# Nanobody substitutions against a DUF1653 domain-containing protein

The nanobody covered a surface of the DUF1653 domain-containing protein built mostly from strands and loops, where aromatic side chains lay among charged and polar ones. All structures were modeled, so every effect on binding is a prediction rather than a measurement.

Target sequence: MKRHEIEPGIYRHFKGNEYEVLGVAHHSETEEPFVVYRALYGDYGLWVRPLEMFCEKVDKNTYPDAEQEYRFERIRA

Starting nanobody: QVQLQESGGGLVQPGGSLRLSCAASGFTFGSYGMNWVRQAPGEGREWVSSISWNGRIIYYADSVKGRFTIARDNVKNTLYLLMDSLKSDDTAVYYCARDPPGGTDNDLALSSWGQGTQVTVSS

Computed backbone of the complex, before any changes:
Amino acid sequence: MKRHEIEPGIYRHFKGNEYEVLGVAHHSETEEPFVVYRALYGDYGLWVRPLEMFCEKVDKNTYPDAEQEYRFERIRA
Amino acid sequence: QVQLQESGGGLVQPGGSLRLSCAASGFTFGSYGMNWVRQAPGEGREWVSSISWNGRIIYYADSVKGRFTIARDNVKNTLYLLMDSLKSDDTAVYYCARDPPGGTDNDLALSSWGQGTQVTVSS
Repeated sequence: MKRHEIEPGIYRHFKGNEYEVLGVAHHSETEEPFVVYRALYGDYGLWVRPLEMFCEKVDKNTYPDAEQEYRFERIRA
Repeated sequence: QVQLQESGGGLVQPGGSLRLSCAASGFTFGSYGMNWVRQAPGEGREWVSSISWNGRIIYYADSVKGRFTIARDNVKNTLYLLMDSLKSDDTAVYYCARDPPGGTDNDLALSSWGQGTQVTVSS
């Protein structure tokens, strides 16, 4: 799937945890794009995920009852 | 150090019930999603169920849906699995495991695991 435009804001992982997406960064040598986000729980850690992986859909074979289409969805600015 | 300790396994006849518990310490239990995963003899691990930090979002594997119930008590820092209508295919070591904080693409790439409790379903 292609959700190739990532807006900053608060995102919900389909299993319920919330994250603050700061934007997209690029690896300085390979130029591979990564979504940069902060966990809004625990130690409020800063994480990166390859853009394509961040934009993946929920596997409905494993999670047929999931209400989100994407693994991460923006729920507010 | 995350510590997870499962209990409540045992030998049960087909059609029977068991209640598994998982006592958690060493982390803020109420901030993390939790999972049950099982491993049958000679097989890989199979994800069974997940529950969100506040208990509002719950998923089950198709093989257990309608028979198993996941629950959590964030006051007692305990995760539960109520297993009803047990079948021989449910025989496995059952593990509780914490969600990773960064999310995961692999339901078996969980960040911390307990020692497991044996469930055996036989006539």

Numbering runs sequentially along each chain, without an antibody scheme. Each step modified the parent, meaning the best design up to that point.

## 1. Y32M/Y59W

With Y32M/Y59W, predicted binding was much weaker. In the parent, Y32 in CDR1 rested against target Y41. Y59 in CDR2 lay against target F14, K15, Y63 and A66 and hydrogen-bonded to the F14 backbone. The variant could not be placed reliably on the target, and neither substitution could be singled out.

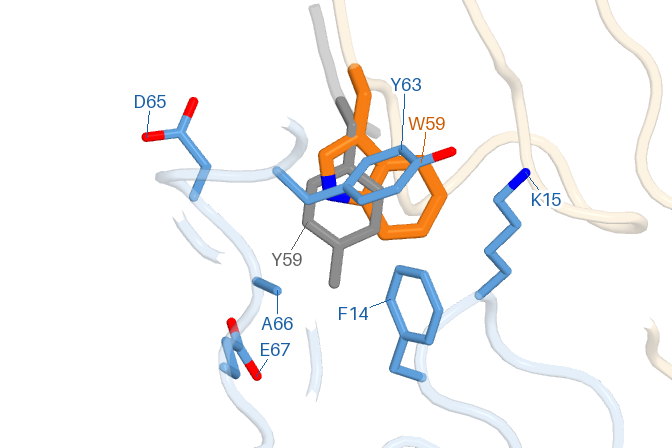
Y59W is shown near target F14, K15, Y63 and A66, with the old side chain gray, the new one orange and target residues blue. These views use one predicted model apiece and draw its polar contacts as dashes; some don't hold up in repeat predictions, and the text doesn't count them.

## 2. S50E/W53Q/I57D

The CDR2 substitutions S50E/W53Q/I57D made predicted binding far weaker. Binder I57 had leaned on target K15, while S50 grazed that lysine and W53 grazed target G16 and N17. Acids near a lysine might seem attractive, but no dependable complex emerged to show such a pairing.

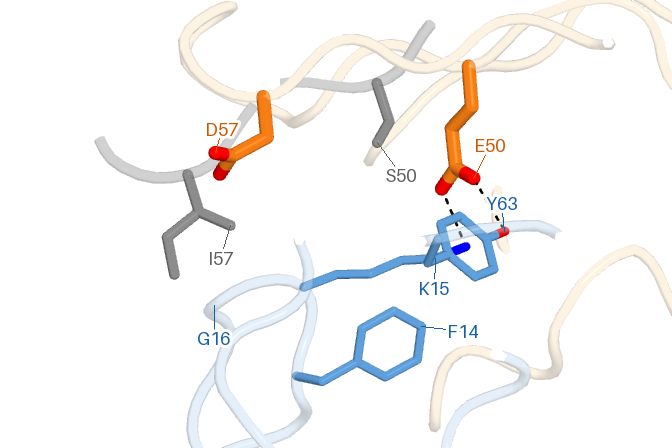
S50E and I57D are shown with target F14, K15, G16 and Y63.

## 3. N35K/I57D

N35K/I57D gave weaker predicted binding. N35 in CDR1 had been in marginal contact with target K15, so a lysine there may have been repelled, while I57D removed a nonpolar neighbor of the same residue. The variant's placement was too uncertain to check either idea.

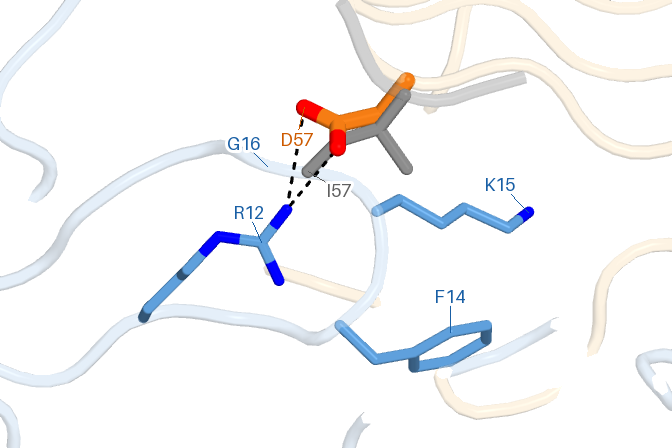
I57D is shown with target R12, F14, K15 and G16.

## 4. D107M

D107M in CDR3 left predicted binding about the same and was not kept. The aspartate had formed a salt bridge with target K15 and a hydrogen bond with target Y63. Methionine only brushed the lysine, and binder D105 lost contact with target M53. The aspartate's polar contacts apparently brought little net benefit.

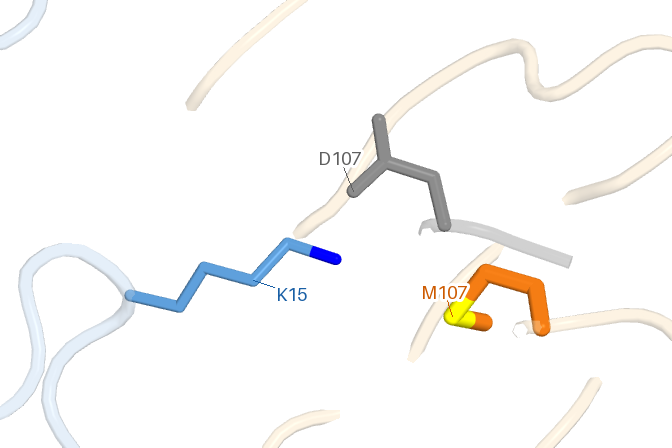
D107M is shown beside target K15, with the old binder laid onto the new pose.

## 5. S52W/G103E

Predicted binding became much weaker with S52W/G103E. S52 in CDR2 had lightly touched target K15 and G16, as G103 in CDR3 had target Y19 and R49. Larger side chains may not have fitted, although there was no trustworthy pose to confirm this.

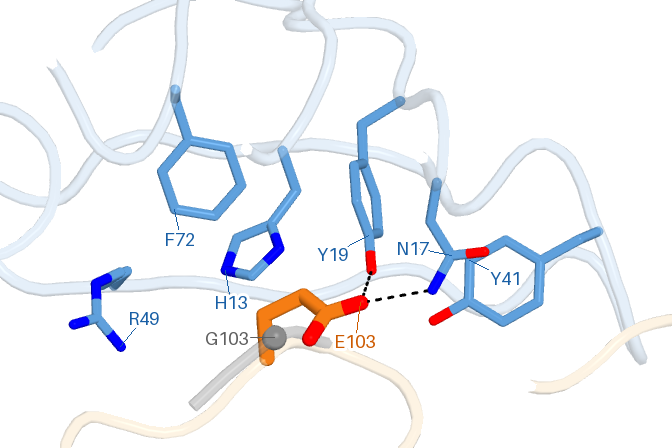
G103E is shown with target H13, N17, Y19 and R49.

## 6. P101Y

After P101Y, predicted binding was essentially unchanged, and the parent stayed. P101 in CDR3 had contacted target W47 and made a backbone hydrogen bond to target Y41. Tyrosine spread across target Y41, G42, D43 and W47, while binder G102 took over the hydrogen bond. Covering more surface brought no evident gain.

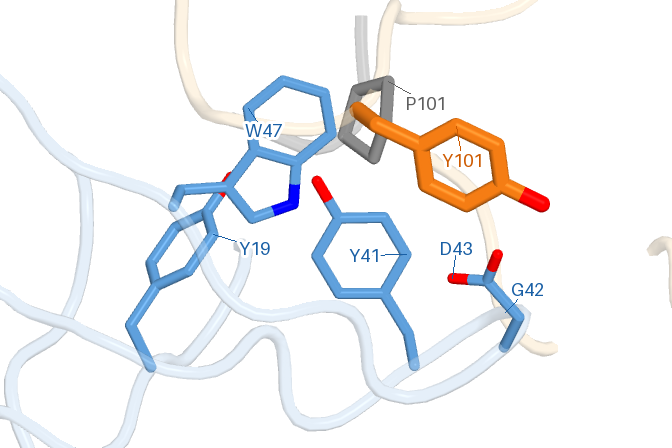
P101Y is shown with target Y41, G42, D43 and W47.

## 7. Y59V/G102F/T104Y

Y59V/G102F/T104Y led to far weaker predicted binding. The backbones of binder G102 and T104 had hydrogen-bonded to target Y37 and R71, respectively. Adding rings there while removing the ring at binder position 59 may have disturbed both patches, but the model settled on no credible arrangement.

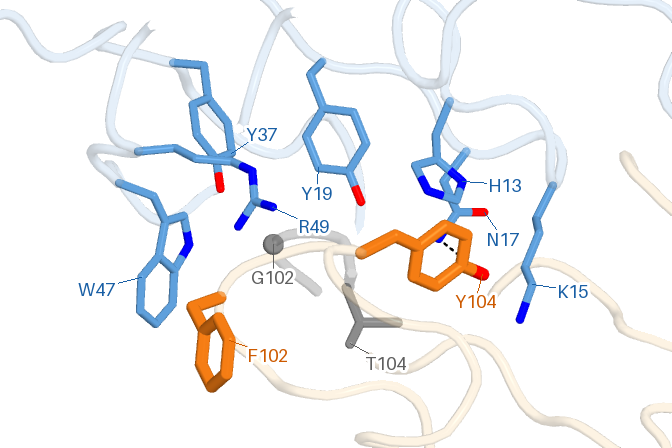
G102F and T104Y are shown with target K15, Y19, Y37, W47 and R49.

## 8. S31D

S31D made predicted binding much stronger, and this variant became the parent. The CDR1 serine had only skimmed target N17, Y41 and G42. Aspartate settled against Y41, hydrogen-bonded to the G42 backbone and used its own backbone to bond with N17. A carboxylate is a good acceptor for backbone amides and probably anchored this loop.

Elsewhere, binder W53 came against target N17. Target K15 gained a hydrogen bond with binder N35 and switched its salt bridge from binder D107 to D99.

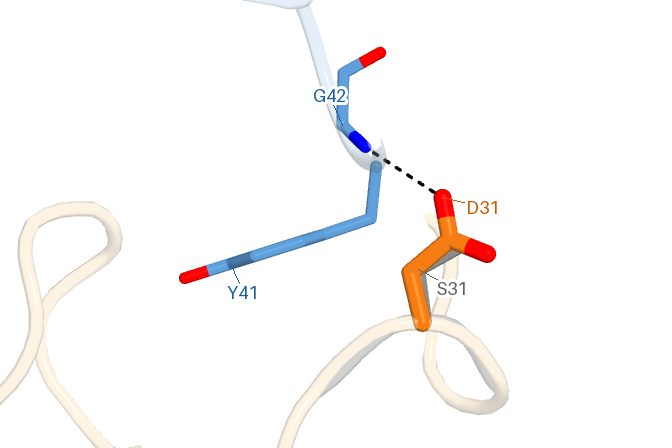
S31D is shown with target Y41 and G42.

## 9. Y32Q/G103L/T104L

For Y32Q/G103L/T104L, predicted binding was weaker. Binder Q32 kept little of the tyrosine's contact with target Y41. L103 reached target H13, N17 and Y19 but lost glycine's backbone hydrogen bond to Y19, and L104 lost backbone bonds to target H13 and R71. The added nonpolar contact seemingly failed to repay these losses.

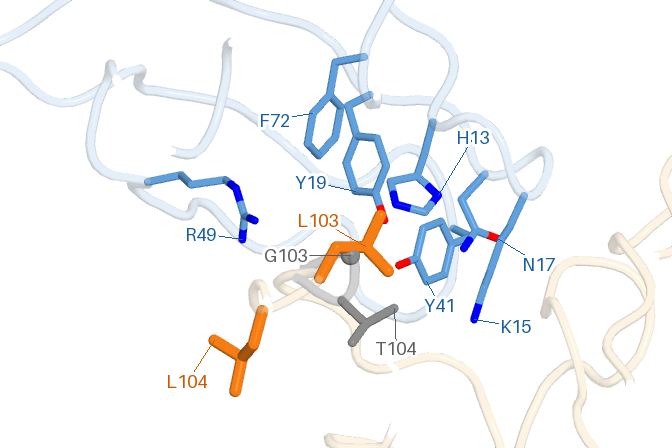
G103L and T104L are shown with target H13, N17, Y19 and R49.

## 10. Y59F/G102A/D107P

Y59F/G102A/D107P produced stronger predicted binding, and all three substitutions were carried forward. Lacking a hydroxyl, F59 gave up the hydrogen bond to target F14 but still nestled against target F14, Y63 and A66. A102 retained backbone bonds to target Y37 and R49 and added contact with target W47. P107 lay against target T62 instead of Y63. Better nonpolar fit may explain the gain, though no single substitution could be credited.

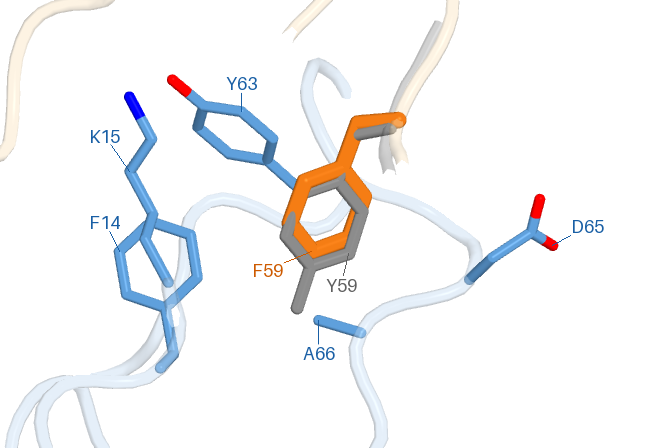
Y59F is shown with target F14, K15, Y63 and A66.

## 11. D99E/G103I

The CDR3 pair D99E/G103I weakened predicted binding. E99 preserved the salt bridge with target K15. I103 met target H13, Y19 and F72 but, like leucine earlier, lost the backbone bond to Y19. Hydrogen bonds from binder D31 to target G42 and binder N35 to target K15 also disappeared, suggesting that the extra bulk shifted the interface.

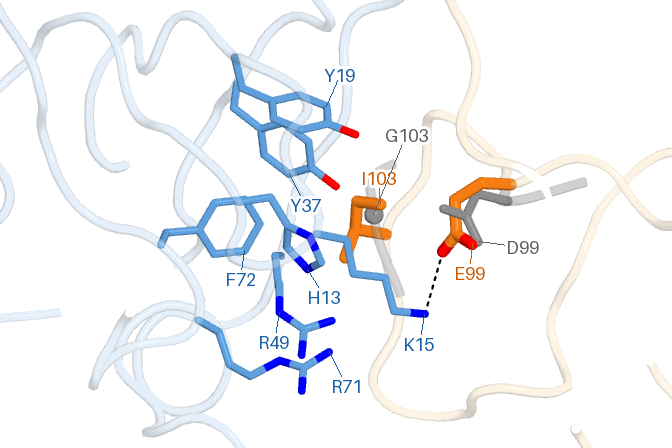
G103I and D99E are shown with target H13, K15, Y19 and F72.

## 12. G33L/N35D

With G33L/N35D in CDR1, predicted binding was far weaker. Leucine reached target K15, whereas glycine had only grazed target N17. D35 lost asparagine's hydrogen bond to that lysine and found no stable target partner, and binder D31 lost its bond to target G42. An unpaired charge, the leucine's bulk or both could have been responsible.

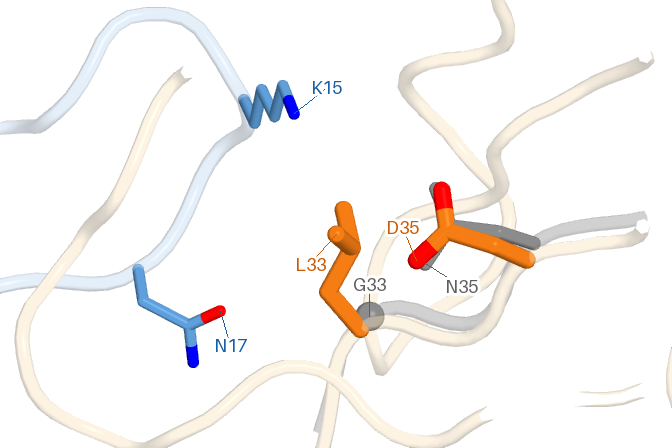
G33L and N35D are shown with target K15 and N17.

## 13. G33V/A102G

G33V/A102G strengthened predicted binding and gave the next parent. V33 sat against target K15, which gained a hydrogen bond from the binder T104 backbone and lost the one from binder N35. The restored G102 kept its backbone bond to target Y37 but released target R49 and W47. Valine may have suited the lysine's hydrocarbon stem, although its effect was not isolated, and leucine had made that contact in a much poorer variant.

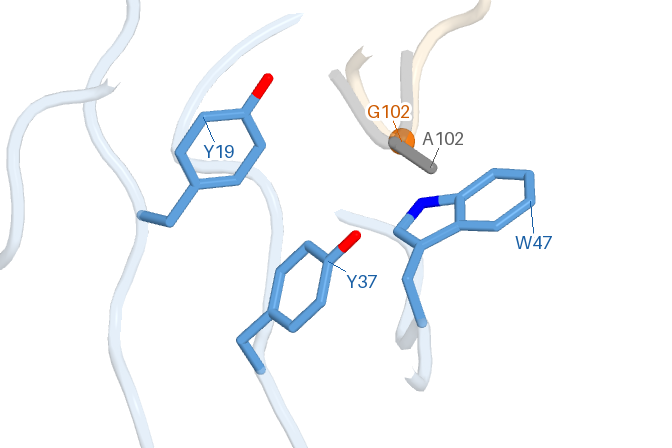
A102G is shown with target Y19, Y37 and W47.

## 14. D31W/W53D/P101F

Predicted binding was much weaker after D31W/W53D/P101F. W31 touched target G42 without the aspartate's hydrogen bonds, and D53 lost the tryptophan's contact with target N17. F101 lay against target Y41 and W47 but lacked proline's backbone bond. Binder D105 also lost its salt bridge with target R49, so the disruption extended beyond the substituted sites.

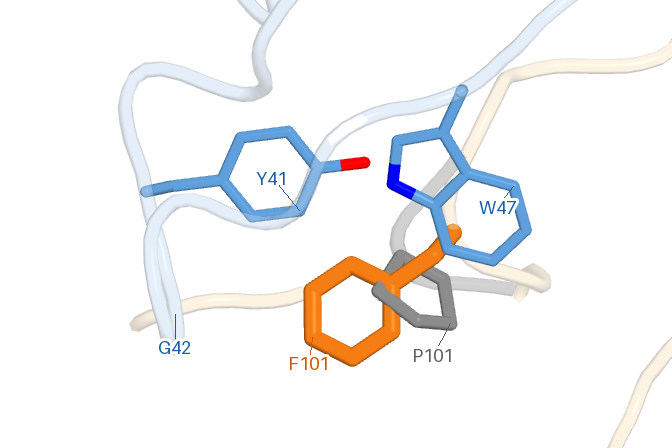
P101F is shown with target Y41, G42 and W47.

## 15. S52D/G102M

S52D/G102M resulted in far weaker predicted binding. Like serine, D52 made only glancing contact with target K15. M102 kept the backbone bond to target Y37, added one to target R49 and touched target W47. Although binder W53 lost its contact with target N17, the contacts did not explain so large a drop.

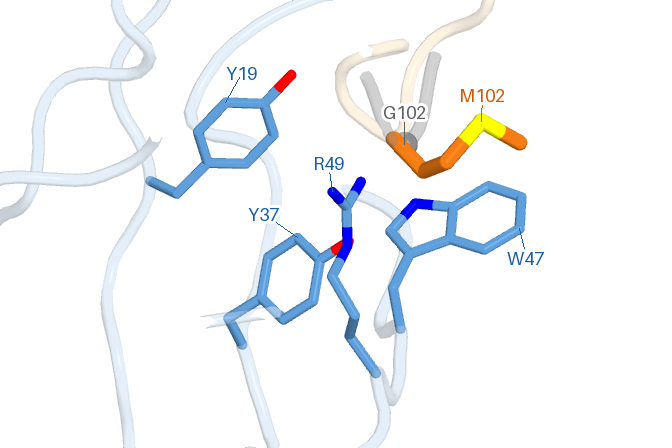
G102M is shown with target Y19, Y37, W47 and R49.

## 16. D105K

D105K in CDR3 made predicted binding much weaker. The aspartate had formed salt bridges with target R49 and R71, hydrogen-bonded to target H13 and rested against target F14. Lysine turned instead to target M53 and E56, forming a salt bridge with the latter. That pairing apparently could not replace an acid held by the arginines.

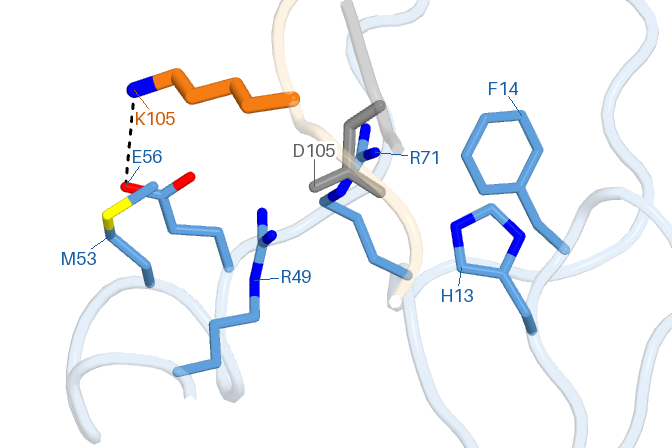
D105K is shown with target H13, R49, M53, E56 and R71.

## 17. S52Q/F59W/P107W

Under S52Q/F59W/P107W, predicted binding was far weaker. Q52 gained a hydrogen bond to the target K15 backbone, but W59 lost target F14 and A66, and W107 had no lasting target contact. In the binder framework, W47 lost target Y63 and K65 lost its salt bridge with target D65. The tryptophans may have pried this edge apart.

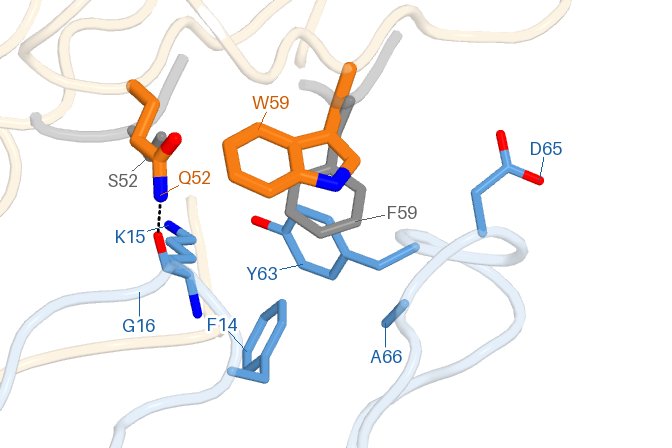
F59W and S52Q are shown with target F14, K15, Y63, D65 and A66.

## 18. T104Y

T104Y left predicted binding much weaker. Threonine's backbone bond to target K15 vanished, and tyrosine merely skirted target H13, K15 and R49. Backbone bonds from binder P101 to target Y41 and binder G103 to target R49 were also lost, suggesting that the ring displaced CDR3.

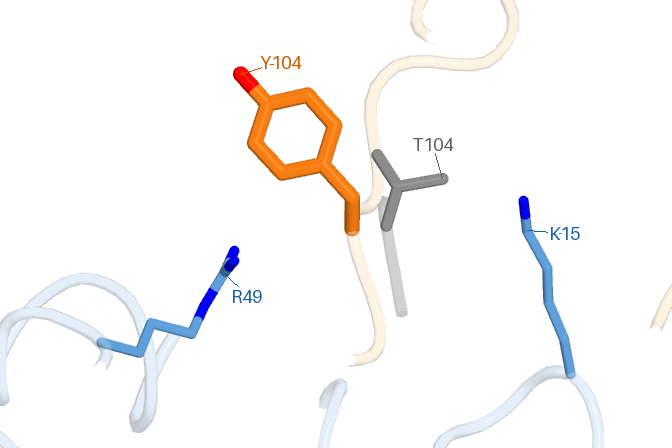
T104Y is shown with target K15 and R49.

## 19. D31L

Predicted binding was weaker with D31L. Leucine retained the contact with target Y41 and the backbone bond to target N17, but its side chain could not hydrogen-bond to target G42. Binder W53 also slipped from target N17. This supported the inference that the carboxylate mattered beyond simply filling space.

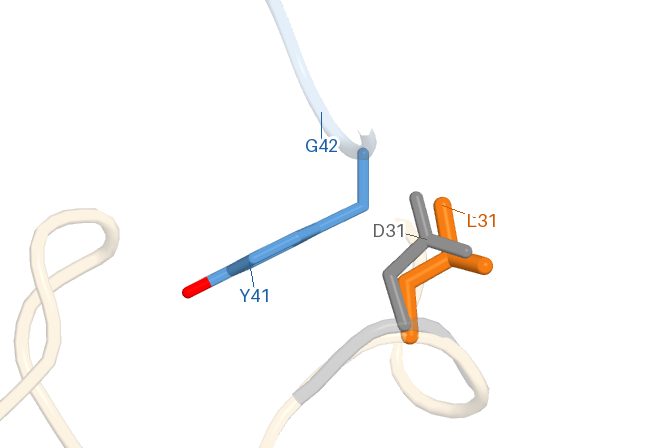
D31L is shown with target Y41 and G42.

## The resulting design and the target's preferences

The best design came from step 13 and carried S31D/G33V/Y59F/D107P relative to the start. Its predicted binding was much stronger than the starting nanobody's, and its interface was modeled with confidence.

Final nanobody: QVQLQESGGGLVQPGGSLRLSCAASGFTFGDYVMNWVRQAPGEGREWVSSISWNGRIIFYADSVKGRFTIARDNVKNTLYLLMDSLKSDDTAVYYCARDPPGGTDNPLALSSWGQGTQVTVSS

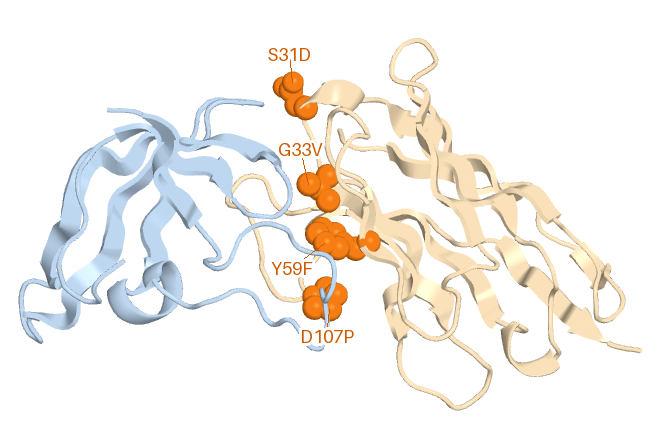
The whole final complex is shown with the target pale blue, the binder pale orange and side chains that differ from the start as orange spheres.

The predictions most clearly favored aspartate at binder position 31, facing the target Y41–G42 loop, and at position 105, facing target R49 and R71. They also favored threonine over tyrosine at 104. Single substitutions supported each of these choices.

Combined substitutions gave more tentative guidance. The favored design flanked target K15 with binder V33 and D99 and set binder F59 against target F14, Y63 and A66. Small residues at binder positions 102 and 103 presented the CDR3 backbone to target Y37 and R49. Binder Y32, W47, W53, K65 and P107 supplied surrounding contacts, while positions 101 and 107 each tolerated a quite different side chain in the starting design.

The predictions disfavored a positive charge at binder position 105 and hydrophobic replacements for D31. Variants with tryptophan at 59, bulky residues at 102–104 or new acids in CDR2 also fared poorly, though mostly alongside other substitutions. Overall, the models favored precisely placed acids, modest nonpolar contacts and a compact CDR3 whose backbone could reach the target.